The target was a bacterial DUF1499 domain-containing protein. The site of interest lay mostly on its loops, with some strand and helix, and mixed hydrophobic side chains with charged ones.

Target sequence: MFAGKRPTNLGINSGKLAPCPDTPNCVSSQSDDSEHSIKPLPFVAIAEIKKVVENMERTTIIEENENYLYAEFKSKLMGFVDDVEFHKDDINQVVNVRSASRLGKSDLGVNRKRVEAIREKLEAIEN

The starting design was a helical minibinder of 75 residues: SLARKHAKLHKDLVRAANKFFSGKMGGRKLLRVLKKLKKRHAKLVKMGIDEKFETDLMQGLNYFEEEGRAAVAAQ

Computed backbone of the complex, before any changes:
Amino acid sequence: MFAGKRPTNLGINSGKLAPCPDTPNCVSSQSDDSEHSIKPLPFVAIAEIKKVVENMERTTIIEENENYLYAEFKSKLMGFVDDVEFHKDDINQVVNVRSASRLGKSDLGVNRKRVEAIREKLEAIEN
Amino acid sequence: SLARKHAKLHKDLVRAANKFFSGKMGGRKLLRVLKKLKKRHAKLVKMGIDEKFETDLMQGLNYFEEEGRAAVAAQ
């Protein structure tokens, strides 16, 4: 099984999602470097993000509250797991996002593509 | 068929990975096996395999290559 172990450093610490590791298989809206940075998501209710995520393939909601959502995404063939987190930022009026693979170094852009697919679906709802 | 070749490649990759992590295959042999599997994967891509299946297998190939290289370096 290639799921790896669920990280122990996830969640919100001092108002922020965990930083990305040095490996390129992570994107975060709170990172400044081009390798890891991604635009935050629109300011929407966590429940709306949950609806989008639940309709995506092979997802599992791990934790949910009014301001935070954590989901696992599992690959179809190899069973690799990516951890995706969302945190409402009332001050900046966005939803911060982090999507990271548990194993390996290169994700071939999967984490970035996932976040952009979620953004597209959320923006379609707002229209 | 392309579906059968894809399923066979996936099965061969999982089998090699299991032998490596159980200690039945060393890092150098794993890297040689992965080189052959990558060539087969490239052929499937040229034949029109769906991009999402291509990405999943390529992530697996890259991951096990990294593990094989680390094992060789530790010798």

Each round tested one mutation on the parent, the best design up to that point. All structures and binding effects described here were predicted by computation, and none should be taken as an experimental result.

## Round 1: Asp56→Gln

In the predictions, Asp56→Gln, in the binder's third helix, appeared to compromise binding. The mutation replaced a negative side chain with a longer, neutral one. Neither design could be placed reliably on the target, so no contacts explained the difference. The starting design remained the parent.

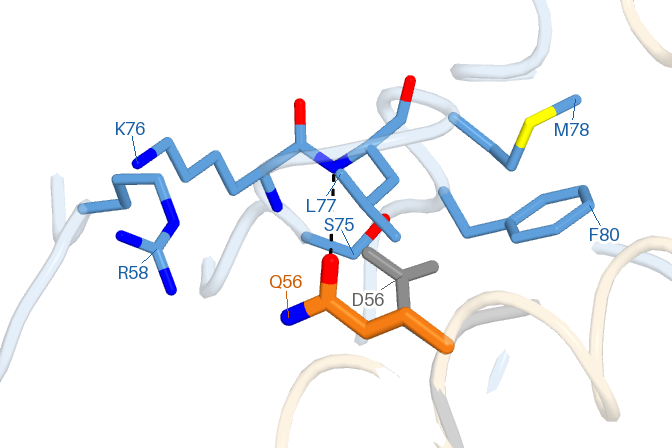
Asp56→Gln near target Arg58, Ser75 to Met78 and Phe80, with the old side chain gray, the new one orange and target residues blue. Dashes in these pictures mark polar contacts in a single prediction; only those that persist from model to model count as bonds in the text.

## Round 2: Lys52→Glu

Given Lys52→Glu in helix 3, the variant was expected to far surpass the parent in binding the target. Unlike the parent, it settled into a well-defined position, where Glu52 formed a salt bridge with target Arg58. Turning a likely repulsion from that arginine into an attraction probably outweighed the cost of lying near the target's negative Glu57. This variant became the parent.

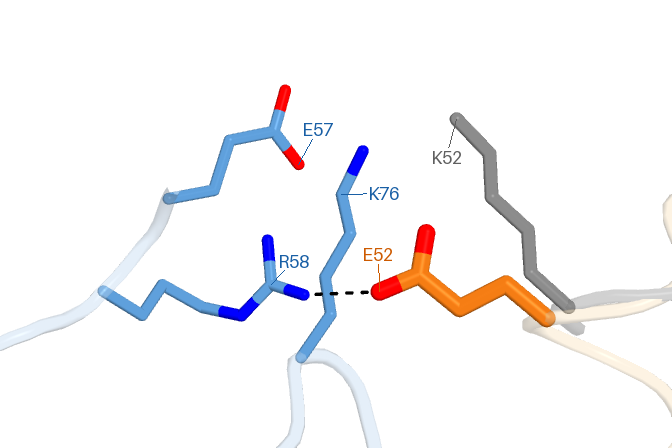
Lys52→Glu with target Glu57, Arg58 and Lys76.

## Round 3: Gly60→Thr

Gly60→Thr, in helix 3, was evaluated, and this binder was predicted to bind far more weakly than the parent. Gly60 had just grazed target Met78 and Phe80, and with threonine the model no longer found a dependable arrangement. A branched side chain probably could not fit where the helix passed so close to the target. Glycine was kept.

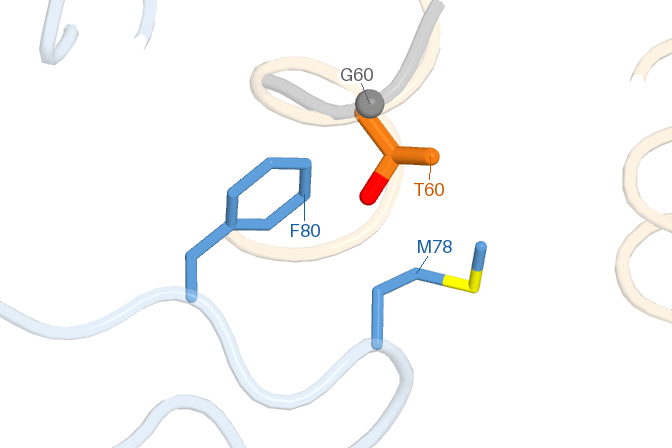
Gly60→Thr with target Met78 and Phe80.

## Round 4: Phe53→Leu

As a variant of the parent, Phe53→Leu in helix 3 was modelled as a roughly equal binder. Phenylalanine had rested against target Lys76 and Leu77, whereas leucine reached only Leu77. Binder Val14 and Phe21 also lost contact with target Met78 and Phe2, respectively. The aromatic ring seemed to offer little over another hydrophobic group, and the parent was unchanged.

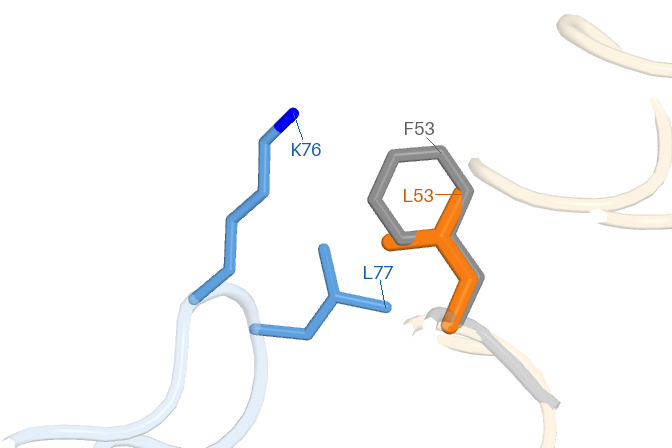
Phe53→Leu with target Lys76 and Leu77.

## Round 5: Phe53→Asp

For the Phe53→Asp variant, the interface was predicted to bind better. Aspartate still lay against target Leu77 and replaced the ring's packing against target Lys76 with a salt bridge, although binder Val14 parted from target Met78. A polar side chain probably suited this spot beside a lysine better than a hydrophobic one, but the result did not separate charge from polarity. Asp53 was carried forward.

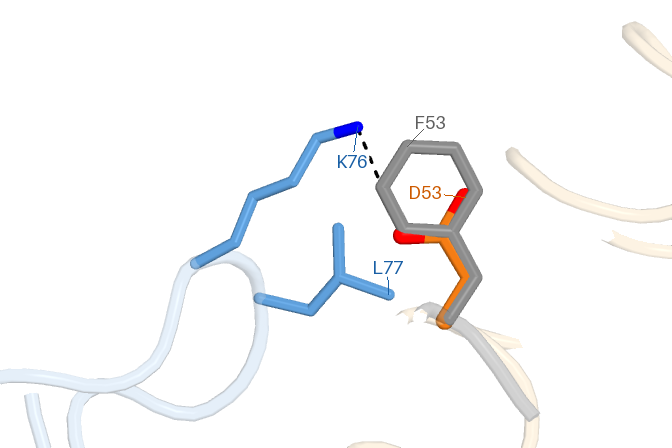
Phe53→Asp with target Lys76 and Leu77.

## Round 6: Asp53→Glu

According to the model, Asp53→Glu appeared to be about neutral. The longer acid preserved both the salt bridge to target Lys76 and the contact with Leu77. Elsewhere, binder Leu57 met target Met78, while binder His6 left target Leu77. The position seemed to tolerate the extra length, and Asp53 stayed.

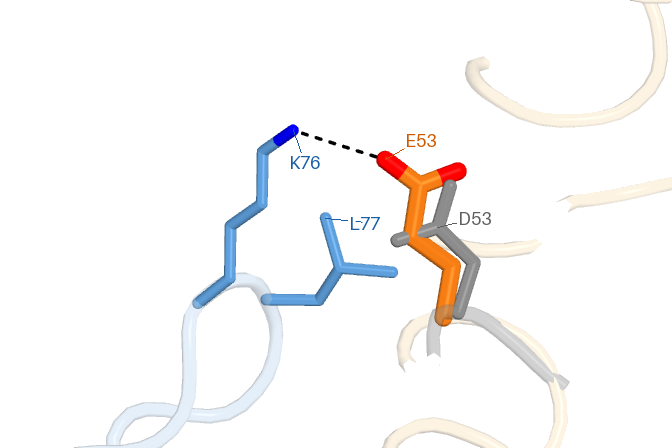
Asp53→Glu with target Lys76 and Leu77.

## Round 7: His6→Gln

With His6→Gln in helix 1, the variant was expected to bind the target better than the parent did. Histidine had leaned on target Leu77, which glutamine only brushed, so the contacts did not explain the gain. The variant became the new parent.

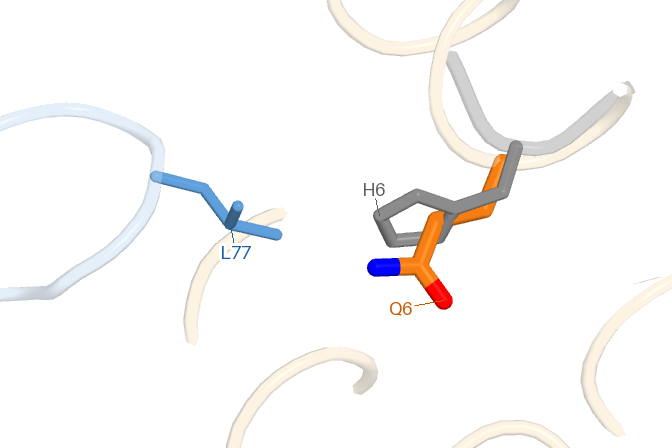
His6→Gln with target Leu77.

## Round 8: Phe64→Lys

When Phe64→Lys in helix 3 was evaluated, its computed binding was about as strong as the parent's. Phenylalanine had contacted target Phe2 and Met78, and lysine retained only Phe2. Binder His10, Phe21 and Tyr63 gained contacts with target Met78, Met1 and Phe2, respectively. Together with lysine's long hydrocarbon stem, these may have made up for the ring. Phe64 was retained.

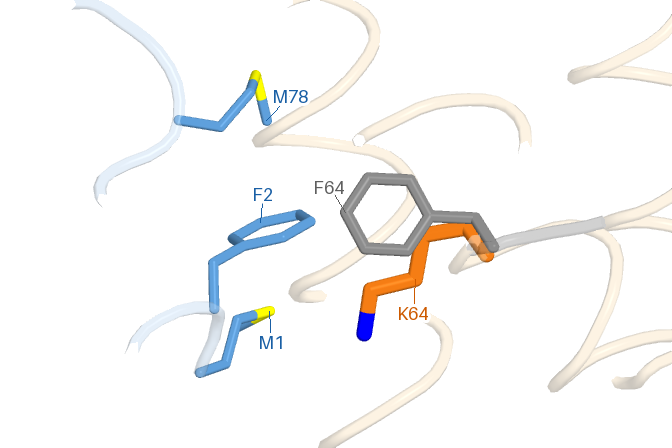
Phe64→Lys with target Met1, Phe2 and Met78.

## Round 9: Asp56→Tyr

Compared with the parent, Asp56→Tyr was predicted to be a far weaker binder. Asp56 had hydrogen-bonded to target Ser75 and to the backbone of Lys76, Leu77 and Met78, while nestling against the last two. A compact carboxylate is well suited to accepting hydrogen bonds from successive backbone amides in a loop.

Tyrosine instead lay against target Ser75, Lys76 and Leu77 and hydrogen-bonded to Arg58. Binder Asp53 and Gln59 lost their respective contacts with target Leu77 and Asp107, while binder Val14 reached target Met78. The new contacts apparently could not replace the hydrogen bonds to the loop, and the mutation was dropped.

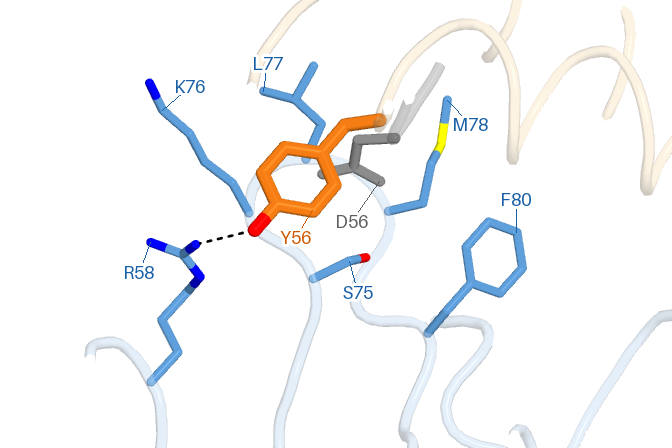
Asp56→Tyr with target Arg58, Ser75 to Met78 and Phe80.

## Round 10: Asp53→Asn

For the Asp53→Asn variant, the modelled interface bound much as before. The neutral amide stayed against target Leu77 but gave up the salt bridge with Lys76. This suggested that the earlier gain at this position owed more to polarity than to the charge pair. The parent kept Asp53.

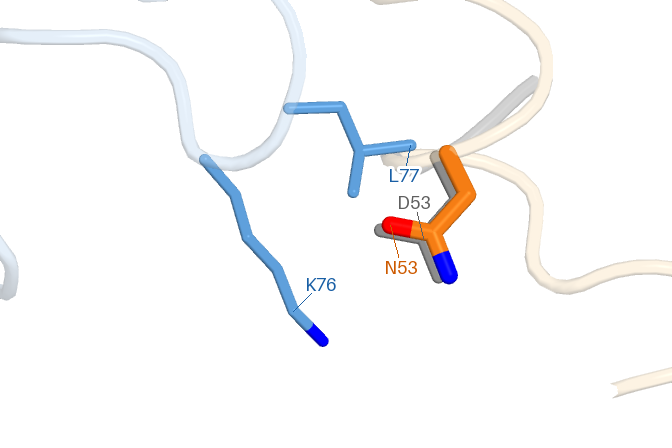
Asp53→Asn with target Lys76 and Leu77.

## Round 11: Tyr63→Arg

In the calculations, Tyr63→Arg in helix 3 appeared to weaken binding. Both side chains lay against target Phe80, Leu103 and Gly104, and arginine added hydrogen bonds to Ser101 and the Leu103 backbone. Binder Val14 gained contact with target Phe2 and Met78, and binder Gln59 traded packing against target Asp107 for a hydrogen bond to its backbone.

Despite these additions, the largely hydrophobic patch probably suited an aromatic ring better than a charged group, which is costly to remove from water. Tyr63 stayed.

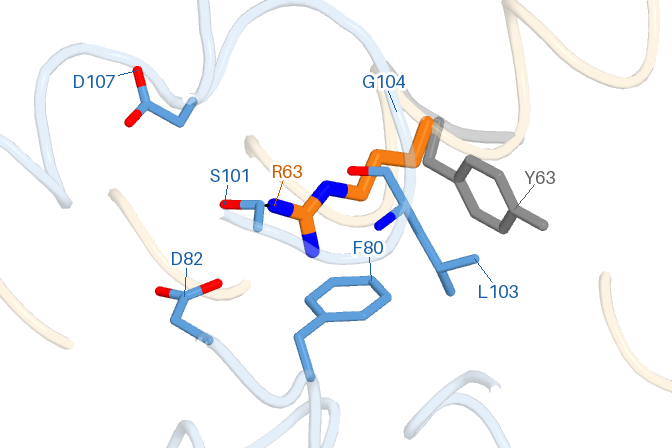
Tyr63→Arg with target Phe80, Asp82, Ser101, Leu103, Gly104 and Asp107.

## Round 12: Asn18→Glu

Given Asn18→Glu in helix 1, the variant was expected to roughly equal the parent in binding. Asparagine had only skimmed target Phe2, and glutamate made no lasting contact, so there seemed to be little to gain or lose. The mutation was not adopted.

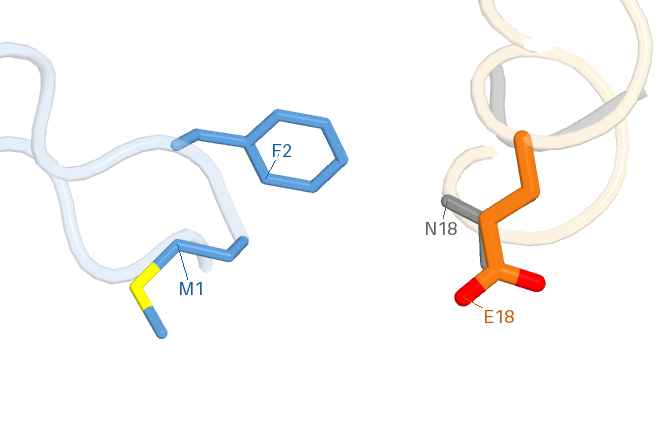
Asn18→Glu with target Met1 and Phe2.

## Round 13: Glu51→Leu

Glu51→Leu, in helix 3, was evaluated and predicted to bind about as strongly as the parent. Glutamate had formed a salt bridge with target Lys113, while leucine found no stable partner. Charge pairs open to water often contribute little, which may have been the case here. Glu51 remained.

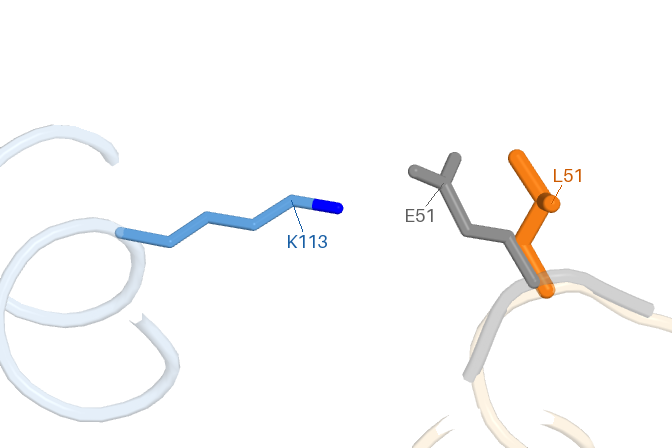
Glu51→Leu with target Lys113.

## Round 14: Asn18→Leu

As a variant of the parent, Asn18→Leu was computed to be a similarly effective binder. Although hydrophobic, leucine did not turn asparagine's glancing touch on target Phe2 into a persistent contact. The position probably lay too far out to matter, and the parent was unchanged.

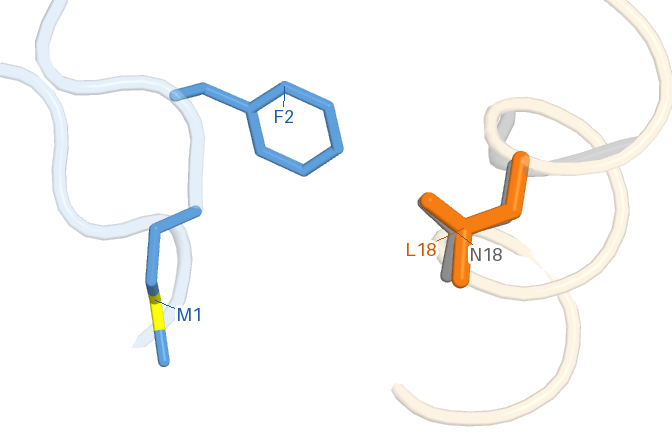
Asn18→Leu with target Met1 and Phe2.

## Round 15: Asp56→Leu

For the Asp56→Leu variant, the interface was predicted to bind far worse. Leucine resembles aspartate in shape, but its side chain could not supply the hydrogen bonds to target Ser75 and the Lys76 to Met78 backbone. That loss was probably why the binder could no longer be positioned with confidence. Asp56 was kept.

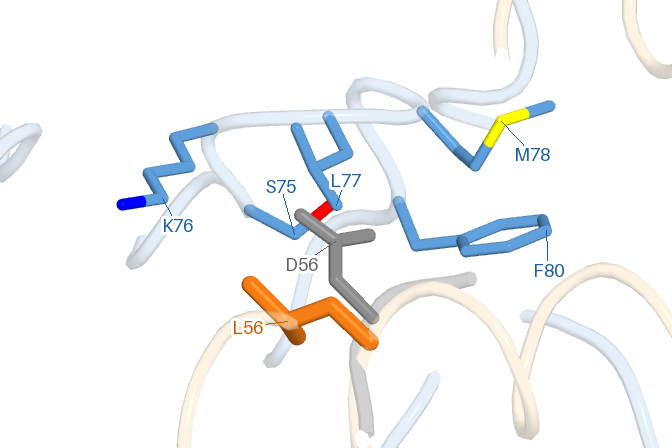
Asp56→Leu with target Ser75 to Met78 and Phe80.

## Round 16: Asp56→Phe

According to the predictions, Asp56→Phe appeared to compromise binding severely. The ring sat against target Ser75, Lys76 and Leu77 without any of aspartate's hydrogen bonds. Binder Val14 gained target Met78, but binder Thr55 lost target Leu108, and binder Gln59 lost target Phe80 and Asp107. The extra bulk may therefore have disturbed the fit of helix 3 as well. The mutation was discarded.

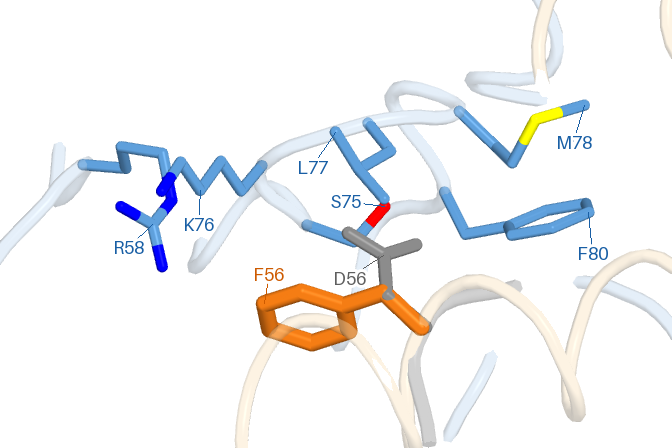
Asp56→Phe with target Arg58, Ser75 to Met78 and Phe80.

## Round 17: Met58→Tyr

Given Met58→Tyr in helix 3, the variant was expected to fall short of the parent in binding. Either side chain contacted target Leu108, but with tyrosine the neighboring binder Gln59 no longer did, while binder Val14 picked up target Met78. Flexible methionine perhaps shared the space around Leu108 more easily than a rigid ring. Met58 was retained.

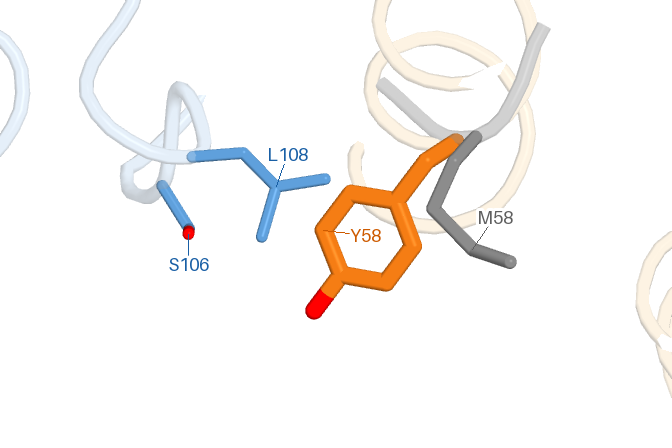
Met58→Tyr with target Ser106 and Leu108.

## Round 18: Arg15→Glu

On evaluation, Arg15→Glu in helix 1 was modelled as binding about as strongly as the parent. Neither side chain engaged the target consistently, which probably explained why even a charge reversal mattered little. It was not carried forward.

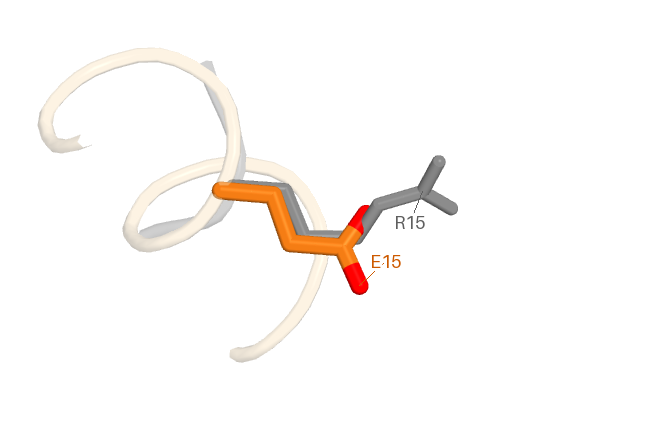
Arg15→Glu, with no target residue near enough to be drawn.

## The resulting design

The best design overall carried Lys52→Glu, Phe53→Asp and His6→Gln. It was predicted to bind far better than the starting design, through a confidently modelled interface.

Final sequence: SLARKQAKLHKDLVRAANKFFSGKMGGRKLLRVLKKLKKRHAKLVKMGIDEEDETDLMQGLNYFEEEGRAAVAAQ

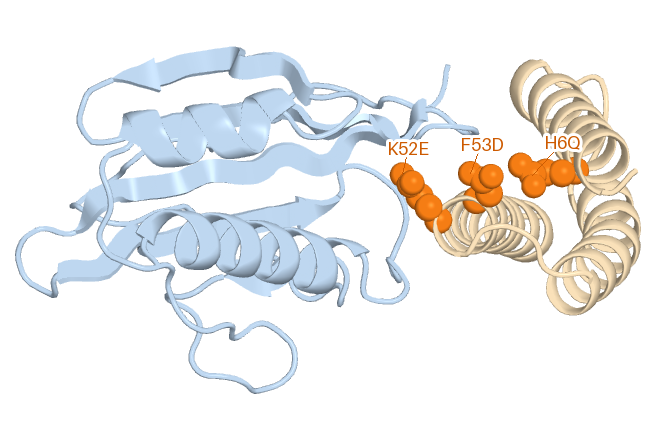
The whole final complex, with the target pale blue, the binder pale orange and side chains that differ from the start as orange spheres.

## What the target asked of a binder

The predictions favored an interface carried mainly by binder helix 3, with Asp56 hydrogen-bonded to the target's Ser75 to Met78 segment. Around it they favored an acid at binder position 52 facing target Arg58, a polar residue at 53, whether acidic or neutral, and glycine at 60 where the helix passed target Met78 and Phe80. Tyrosine was preferred at 63 against target Phe80 and Leu103, and methionine at 58 against target Leu108. On helix 1, binder His10, Leu13, Ala17 and Phe21 added contacts with target Leu77, Met78 and Phe2, although these positions went untested, and glutamine was preferred to histidine at 6.

Binder positions 15, 18, 51 and 64 tolerated the mutations tried. The predictions argued against replacing Asp56, and against lysine at 52, a hydrophobic residue at 53, a bulky ring at 58, a branched side chain at 60 or a positive charge at 63.